Designing a minibinder against a DUF1330 protein

The target is a DUF1330 domain-containing protein from Actinomycetes.

Target sequence: MPAYVIVNVDVLDEEAALAYASVAQKSILSHGGRYLVAGSTPEPVEGTWDSSRFVVIEFPDMDRIREWYDSPEYRRAREIREGKVRVGMLFVEGAPPEGFSLPAQDPSGGPRAEPRPERGEGRPAPKSC

Starting minibinder: QNKPLDFDGMPKFSKEMLRKLRSGKIPRKALEKEFLKERDKEGKENPEAFPLYEFHYNILFKK

The predicted pose of the binder on its target:
């Protein structure tokens, strides 16, 4: 399931923002992300929203987003933006691509599933971080 | 030496553009045209660079 990083960005220091964007993009691309929205200002329509610049990035899945976010490459970008670029950031799982049909998987592949990954994951999750 | 704000690739052109904008010596619209030309040139040569130029453009020239 594709997944998305949704960010609003408030630039307090333009030079830091340019540097952050460059380092962040390298980290995103190297972890399989691709930009869908690259810092344009949204049009507010309903509700209360921070109308700062928006970034939307698609990743192959939620796990790849978490790997990216915790990566040394993105950690360097976070250091650049500290106190100079304010972000609100969300991770959200998307729908399958158009025309995509889920194979015959566990019928509870929706919201309430307890199954472990089927296989191919040789990477145990640490009990603590 | 490690320069925490240093990075390779794009920042030289964008950094110079910011310096020119802050100087006030060149009209903003002329600098915007220059940036868009560079963005389009780099997007042709290096399509994966286009989103970075787009983001820098938005930072430099859009509110």
């Amino acid at each position: 399931m594709p997944a998305y990083v949704i960010v609003n960005v408030d630039v307090l220091d333009e030079e830091a923002a340019l540097a952050y964007a460059s380092v962040a993009q390298k980290s995103i691309l190297s972890h399989g992300g691709r930009y869908l929205v690259a810092g344009s200002t949204p049009e507010p329509v309903e509700g209360t929203w921070d109308s700062s610049r928006f970034v939307v990035i698609e990743f192959p899945d939620m796990d790849r987003i978490r790997e990216w976010y915790d990566s040394p490459e993105y950690r360097r970008a976070r250091e650049i933006r500290e106190g100079k670029v304010r972000v609100g950031m969300l991770f959200v799982e998307g729908a399958p691509p158009e025309g995509f049909s889920l194979p015959a998987q566990d019928p509870s592949g929706g919201p309430r599933a307890e199954p472990r990954p089927e296989r191919g994951e040789g990477r145990p999750a640490p009990k603590s971080c | 030496q490690n320069k925490p704000l240093d990075f390779d690739g794009m920042p030289k052109f964008s950094k110079e553009m910011l310096r020119k904008l802050r100087s006030g010596k060149i009209p903003r619209k002329a600098l915007e045209k220059e940036f868009l030309k560079e963005r389009d040139k780099e997007g042709k040569e290096n399509p994966e660079a286009f989103p970075l130029y787009e983001f820098h453009y938005n930072i430099l020239f859009k509110k």

All structures and binding effects described here are computed, not measured.

The first variant changes the binder's glutamate 54 to phenylalanine and histidine 56 to glutamine, both in helix 3. Glu54 rests against target Ala38, while His56 hydrogen-bonds to target Ser22 and the backbone of target Leu18. Predicted affinity falls relative to the starting design, which remains the incumbent, the best design so far. The new residues keep the Ala38 and Leu18 contacts, but the Ser22 bond disappears. That loss may matter, though either substitution could be responsible.

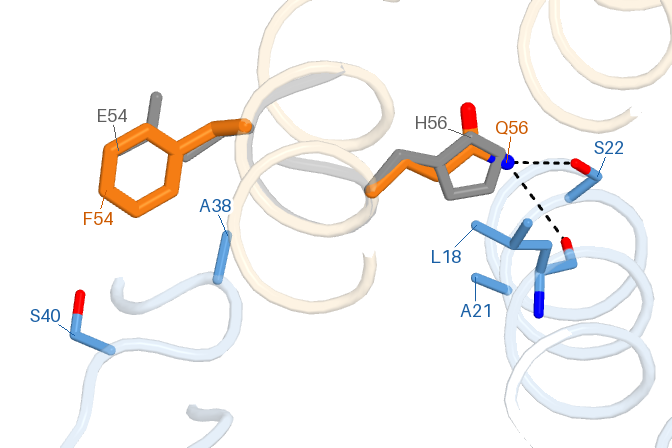
Glutamate 54 to phenylalanine and histidine 56 to glutamine near target Leu18, Ser22 and Ala38, with old side chains gray, new ones orange and target residues blue. The close-ups each come from a single predicted structure, whose polar contacts are dashed; the description keeps to bonds found in a majority of the models.

Next come alanine 49 to leucine in helix 3 and lysine 62 to valine in the tail. Ala49 grazes target Gln25, and the backbone of Lys62 hydrogen-bonds to target Arg53. With both in place, modelled binding is about the same as for the incumbent, and neither is kept. Leu49 finds no lasting partner, while Val62 retains the backbone bond, which needs no particular side chain.

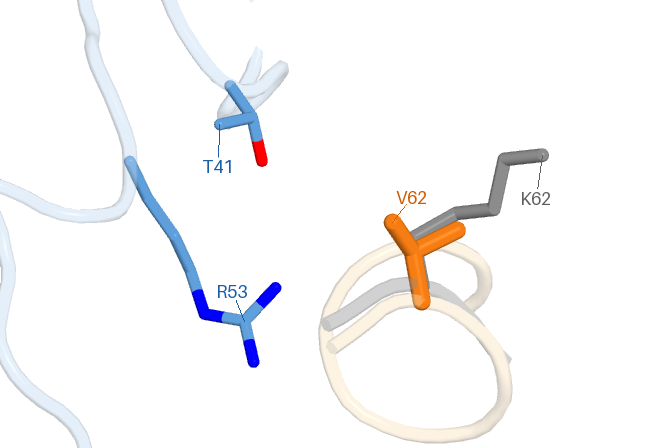
Lysine 62 to valine, beside target Thr41 and Arg53.

Histidine 56 to tyrosine alters only the binder residue that bridges target Leu18 and Ser22. In this variant, the predicted association is weaker than in the incumbent. The larger ring keeps the Leu18 contacts and reaches target Ala21 but makes no bond to Ser22. Both replacements for His56 lose that bond, suggesting that its polar ring fits here in a way extra packing cannot replace.

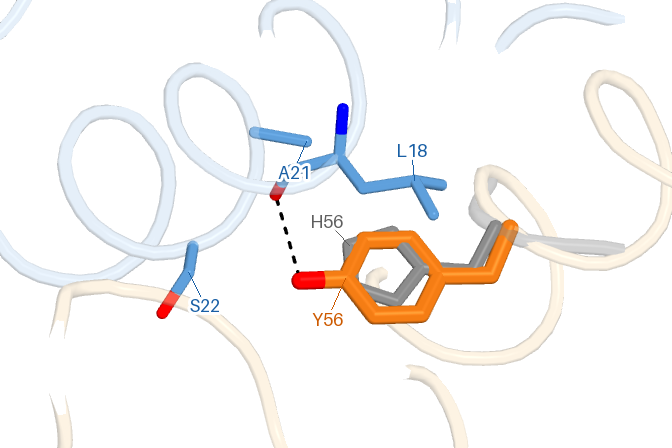
Histidine 56 to tyrosine, with target Leu18, Ala21 and Ser22.

Glycine 9 to alanine, in helix 1, is paired with lysine 62 to arginine. Gly9 has no stable target contact, and Lys62 has its backbone bond to target Arg53. The pair greatly raises predicted affinity, and this variant becomes the incumbent. Neither residue gains a contact, but the binder shifts, bringing its Phe7 against target Gln25 and Lys26 and its Pro11 against target Ser22. Alanine favors helices more than glycine does and may steady helix 1, although this variant cannot separate the two substitutions.

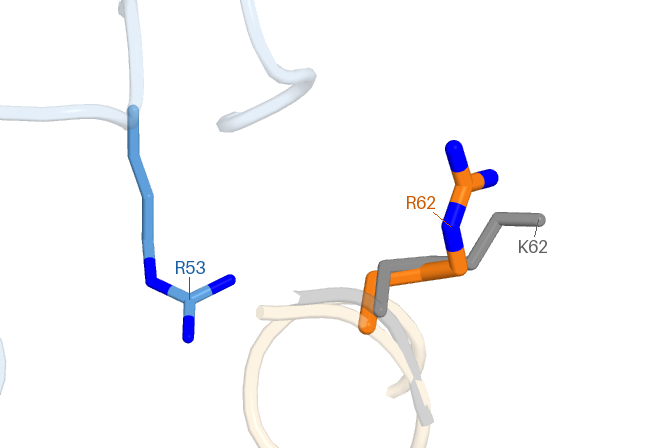
Lysine 62 to arginine, beside target Arg53.

Glutamate 54 to lysine reverses the charge of the binder residue lying against target Ala38. Computed affinity falls sharply. Lys54 still touches Ala38, but binder Arg22 loses a salt bridge to target Glu15, and binder Leu52 leaves target Leu29 and Tyr35. The negative charge may help position the binder, though the local contacts do not show how.

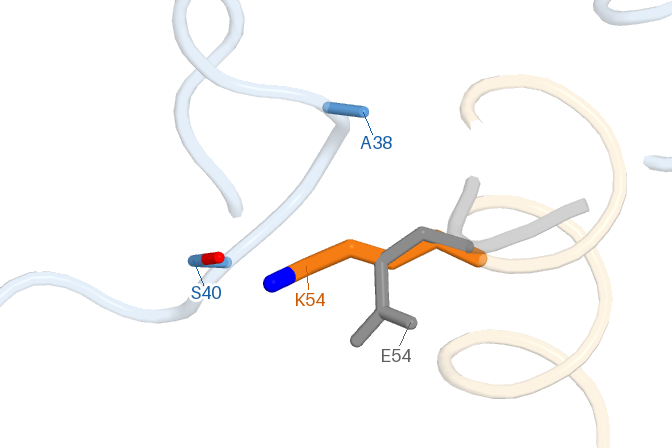
Glutamate 54 to lysine, near target Ala38 and Ser40.

Another variant combines glutamate 54 to asparagine with asparagine 58 to leucine. Both original helix 3 residues meet target Ala38, Glu54 by packing and Asn58 by hydrogen-bonding to its backbone. With these substitutions, binding is predicted to be much weaker than for the incumbent. Leucine's side chain cannot make that bond. Asn54 forms one instead, and the binder shifts, losing the recently gained Phe7 and Pro11 contacts. The relocated bond or the missing charge could each contribute.

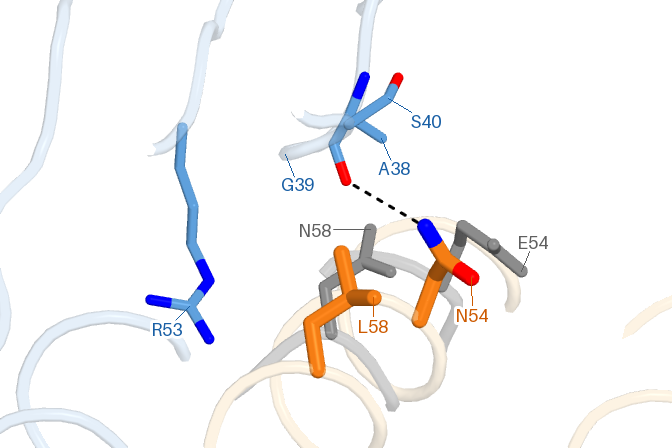
Glutamate 54 to asparagine and asparagine 58 to leucine, near target Ala38, Gly39 and Arg53.

Lysine 15 to arginine and lysine 63 to arginine both preserve charge. In helix 1, Lys15 brushes target Glu15 and Leu18, while the backbone of the binder's terminal Lys63 bonds to target Thr41. The modelled interaction is weaker than in the incumbent. Arg15 has no steady contact, Arg63 keeps the backbone bond, and binder His56 loses a hydrogen bond it had been making to target Gln25. The bulkier arginines may fit less well, but their separate effects are unknown.

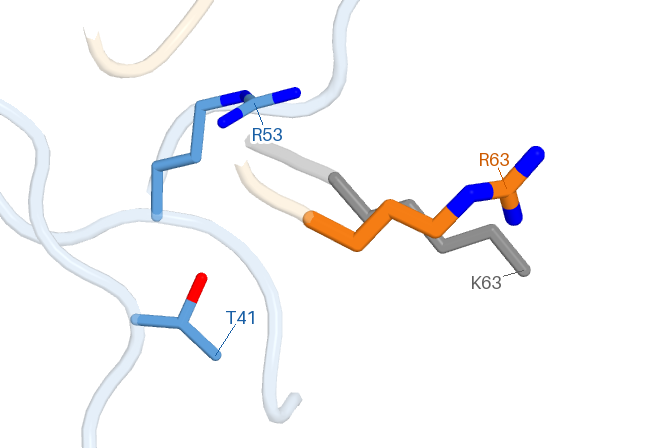
Lysine 63 to arginine, with target Thr41 and Arg53.

Leucine 5 to histidine changes a residue in the binder's opening loop that only skims target Leu29. With the incumbent as the baseline, it lowers predicted affinity. His5 makes no lasting contact, and binder Phe7 and Pro11 lose their packing against target Gln25 and Ser22, respectively. The hydrophobic leucine may help hold these neighbors in place.

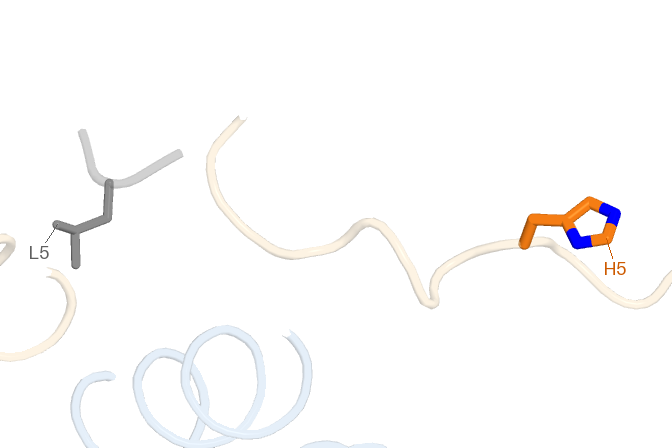
Leucine 5 to histidine, with the old binder overlaid on the new pose.

Proline 11 to glutamate replaces a helix 1 residue that sits against target Ser22. Predicted affinity rises, and the substitution joins the incumbent. Glu11 packs against target Ala19 and Ser22 and hydrogen-bonds to the serine, as does the backbone of binder Phe7. The longer side chain probably fills this patch better, and removing proline may also relax the helix.

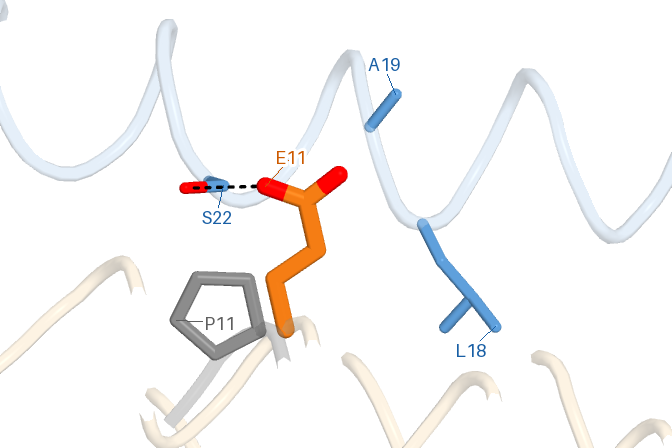
Proline 11 to glutamate, facing target Leu18, Ala19 and Ser22.

Phenylalanine 7 to tyrosine adds a hydroxyl to the helix 1 ring that lies across target Gln25, Lys26 and Leu29. With tyrosine in place, expected binding is about the same, so Phe7 stays. Tyr7 keeps the Gln25 and Lys26 contacts but loses Leu29 and the backbone bond to target Ser22. The shared aromatic ring seems to supply most of what matters.

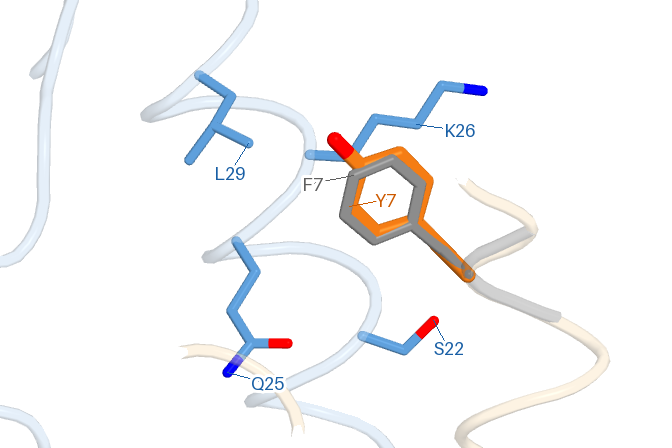
Phenylalanine 7 to tyrosine, with target Ser22, Gln25, Lys26 and Leu29.

Glutamate 11 to alanine comes together with proline 51 to alanine. Glu11 contacts target Ala19 and Ser22, and Pro51, in helix 3, leans on target Tyr35. The computed association is weaker than in the incumbent. Both alanines make only glancing contact, so they are probably too small to fill these sites, though the cost cannot be divided between them.

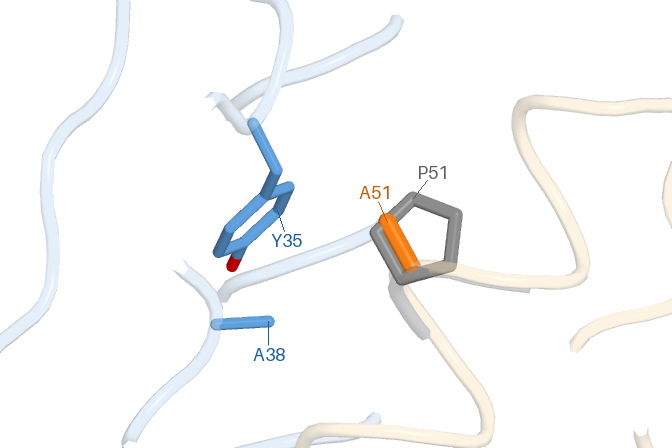
Proline 51 to alanine, near target Tyr35 and Ala38.

The next pair is phenylalanine 7 to glycine and glutamate 54 to glutamine. Phe7 covers target Gln25, Lys26 and Leu29, and Glu54 touches target Ala38. Against the incumbent, the pair lowers predicted affinity. Gly7 hardly reaches the target, while Gln54 keeps its contact but lacks the charge. Either loss could outweigh a new salt bridge between binder Asp8 and target Lys26.

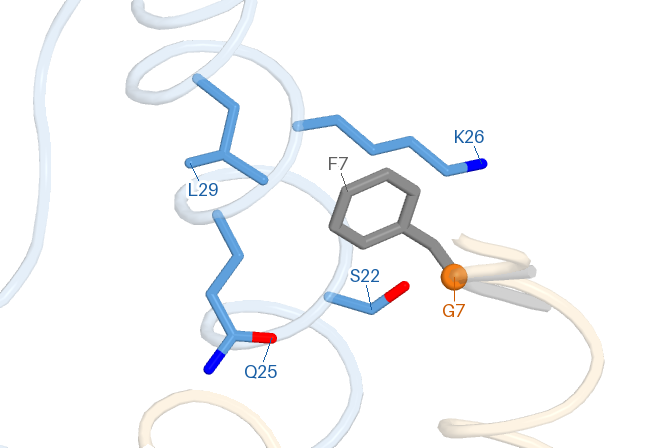
Phenylalanine 7 to glycine, with target Ser22, Gln25, Lys26 and Leu29.

Phenylalanine 55 to valine is combined with arginine 62 to tyrosine. From helix 3, Phe55 nestles among target Ala21, Ala38, Gly39 and Val55, while binder Arg62 lies against the similarly charged target Arg53. Predicted affinity stays level, and the incumbent is unchanged. The new valine touches target Tyr35 and Ala38, and Tyr62 rests on Arg53. Relief of charge repulsion might offset lost packing, or both substitutions may simply be tolerated.

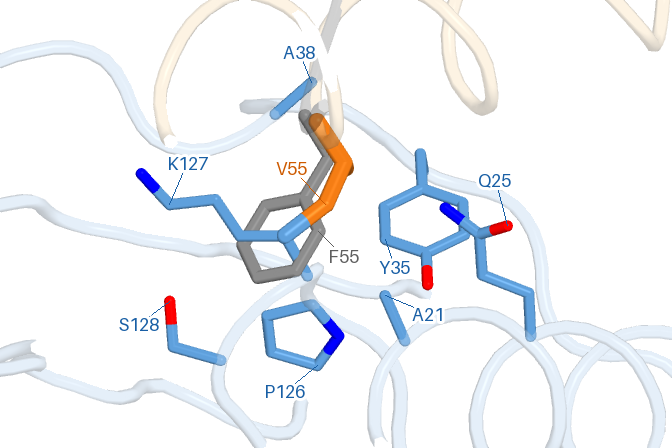
Phenylalanine 55 to valine, near target Ala21, Gln25, Tyr35 and Ala38.

Leucine 52 to serine puts a small polar residue where helix 3 presses against target Gln25, Leu29 and Tyr35. With serine in place, modelled binding is weaker than for the incumbent. Ser52 hydrogen-bonds to Gln25 but loses the packing, and binder His56 loses its own bond to Gln25. This largely hydrophobic patch appears to need a larger nonpolar side chain.

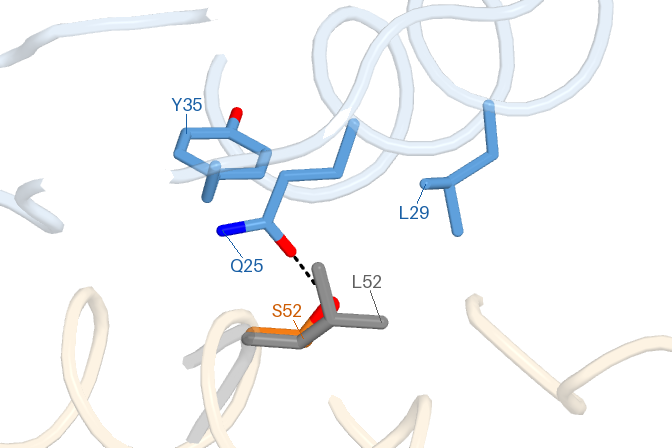
Leucine 52 to serine, with target Gln25, Leu29 and Tyr35.

Arginine 62 to lysine restores the binder's original residue where the arginine lies against target Arg53. The predicted interaction is about as strong as in the incumbent, so Arg62 stays. Lys62 again bonds to Arg53 through its backbone. This suggests that Ala9 supplied most of the earlier large gain, although the reversal is made with Glu11 also present.

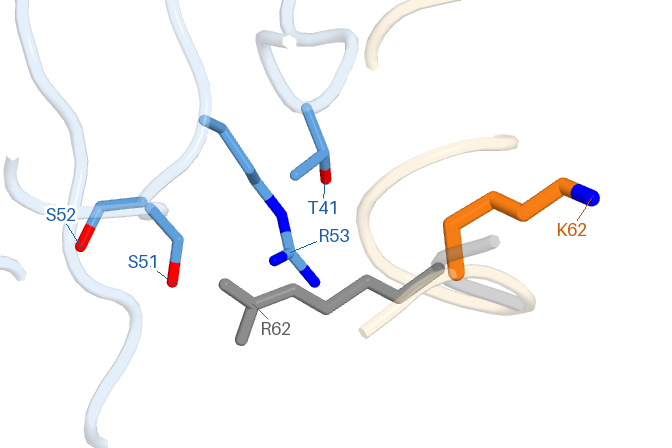
Arginine 62 to lysine, near target Thr41, Ser51, Ser52 and Arg53.

Glutamate 11 to leucine replaces the binder side chain that touches target Ala19 and hydrogen-bonds to target Ser22. It keeps computed affinity near baseline and is not adopted. Leu11 packs against target Leu18, Ala19 and Ser22 without that bond. Since glutamate and leucine perform alike, reach and compatibility with a helix probably matter more here than charge.

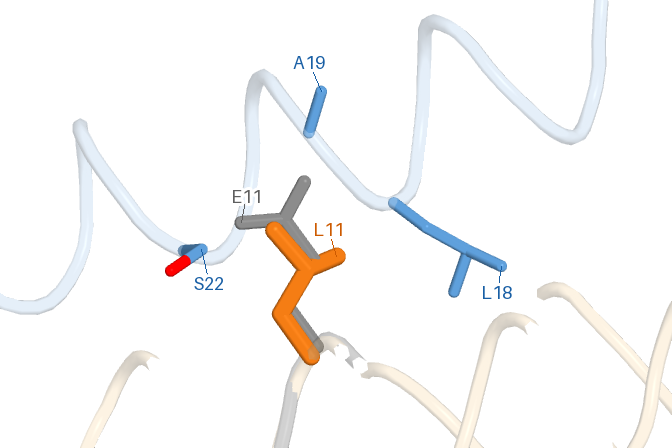
Glutamate 11 to leucine, facing target Leu18, Ala19 and Ser22.

The best design overall carries glycine 9 to alanine, proline 11 to glutamate and lysine 62 to arginine, and is predicted to bind far more strongly than the starting design.

Final sequence: QNKPLDFDAMEKFSKEMLRKLRSGKIPRKALEKEFLKERDKEGKENPEAFPLYEFHYNILFRK

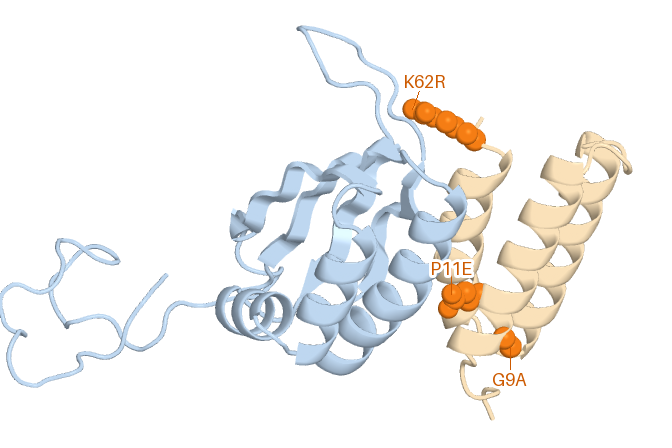
The final complex, with the target pale blue, the binder pale orange and side chains that differ from the start as orange spheres.

The predictions favor a binder that lays two helices against the target's helix from Glu14 to Leu29 and the strand residues around Tyr35 and Ala38. In binder helix 1, they favor an aromatic ring at position 7, probably alanine over glycine at 9, and glutamate or leucine over proline at 11. Leucine is preferred to histidine at nearby position 5.

In binder helix 3, the favored residues are a hydrophobic leucine at 52, glutamate at 54 and a hydrogen-bonding histidine at 56. Pro51 and Asn58 also look worth keeping, though each was changed only in a pair. Position 62 appears permissive, and 55 accepts valine at least alongside Tyr62. Binder Leu18, Arg22 and Ile59 contact the region around target Glu14 but were never varied. The clearest things to avoid, by these predictions, are lysine at 54, serine at 52 and tyrosine at 56.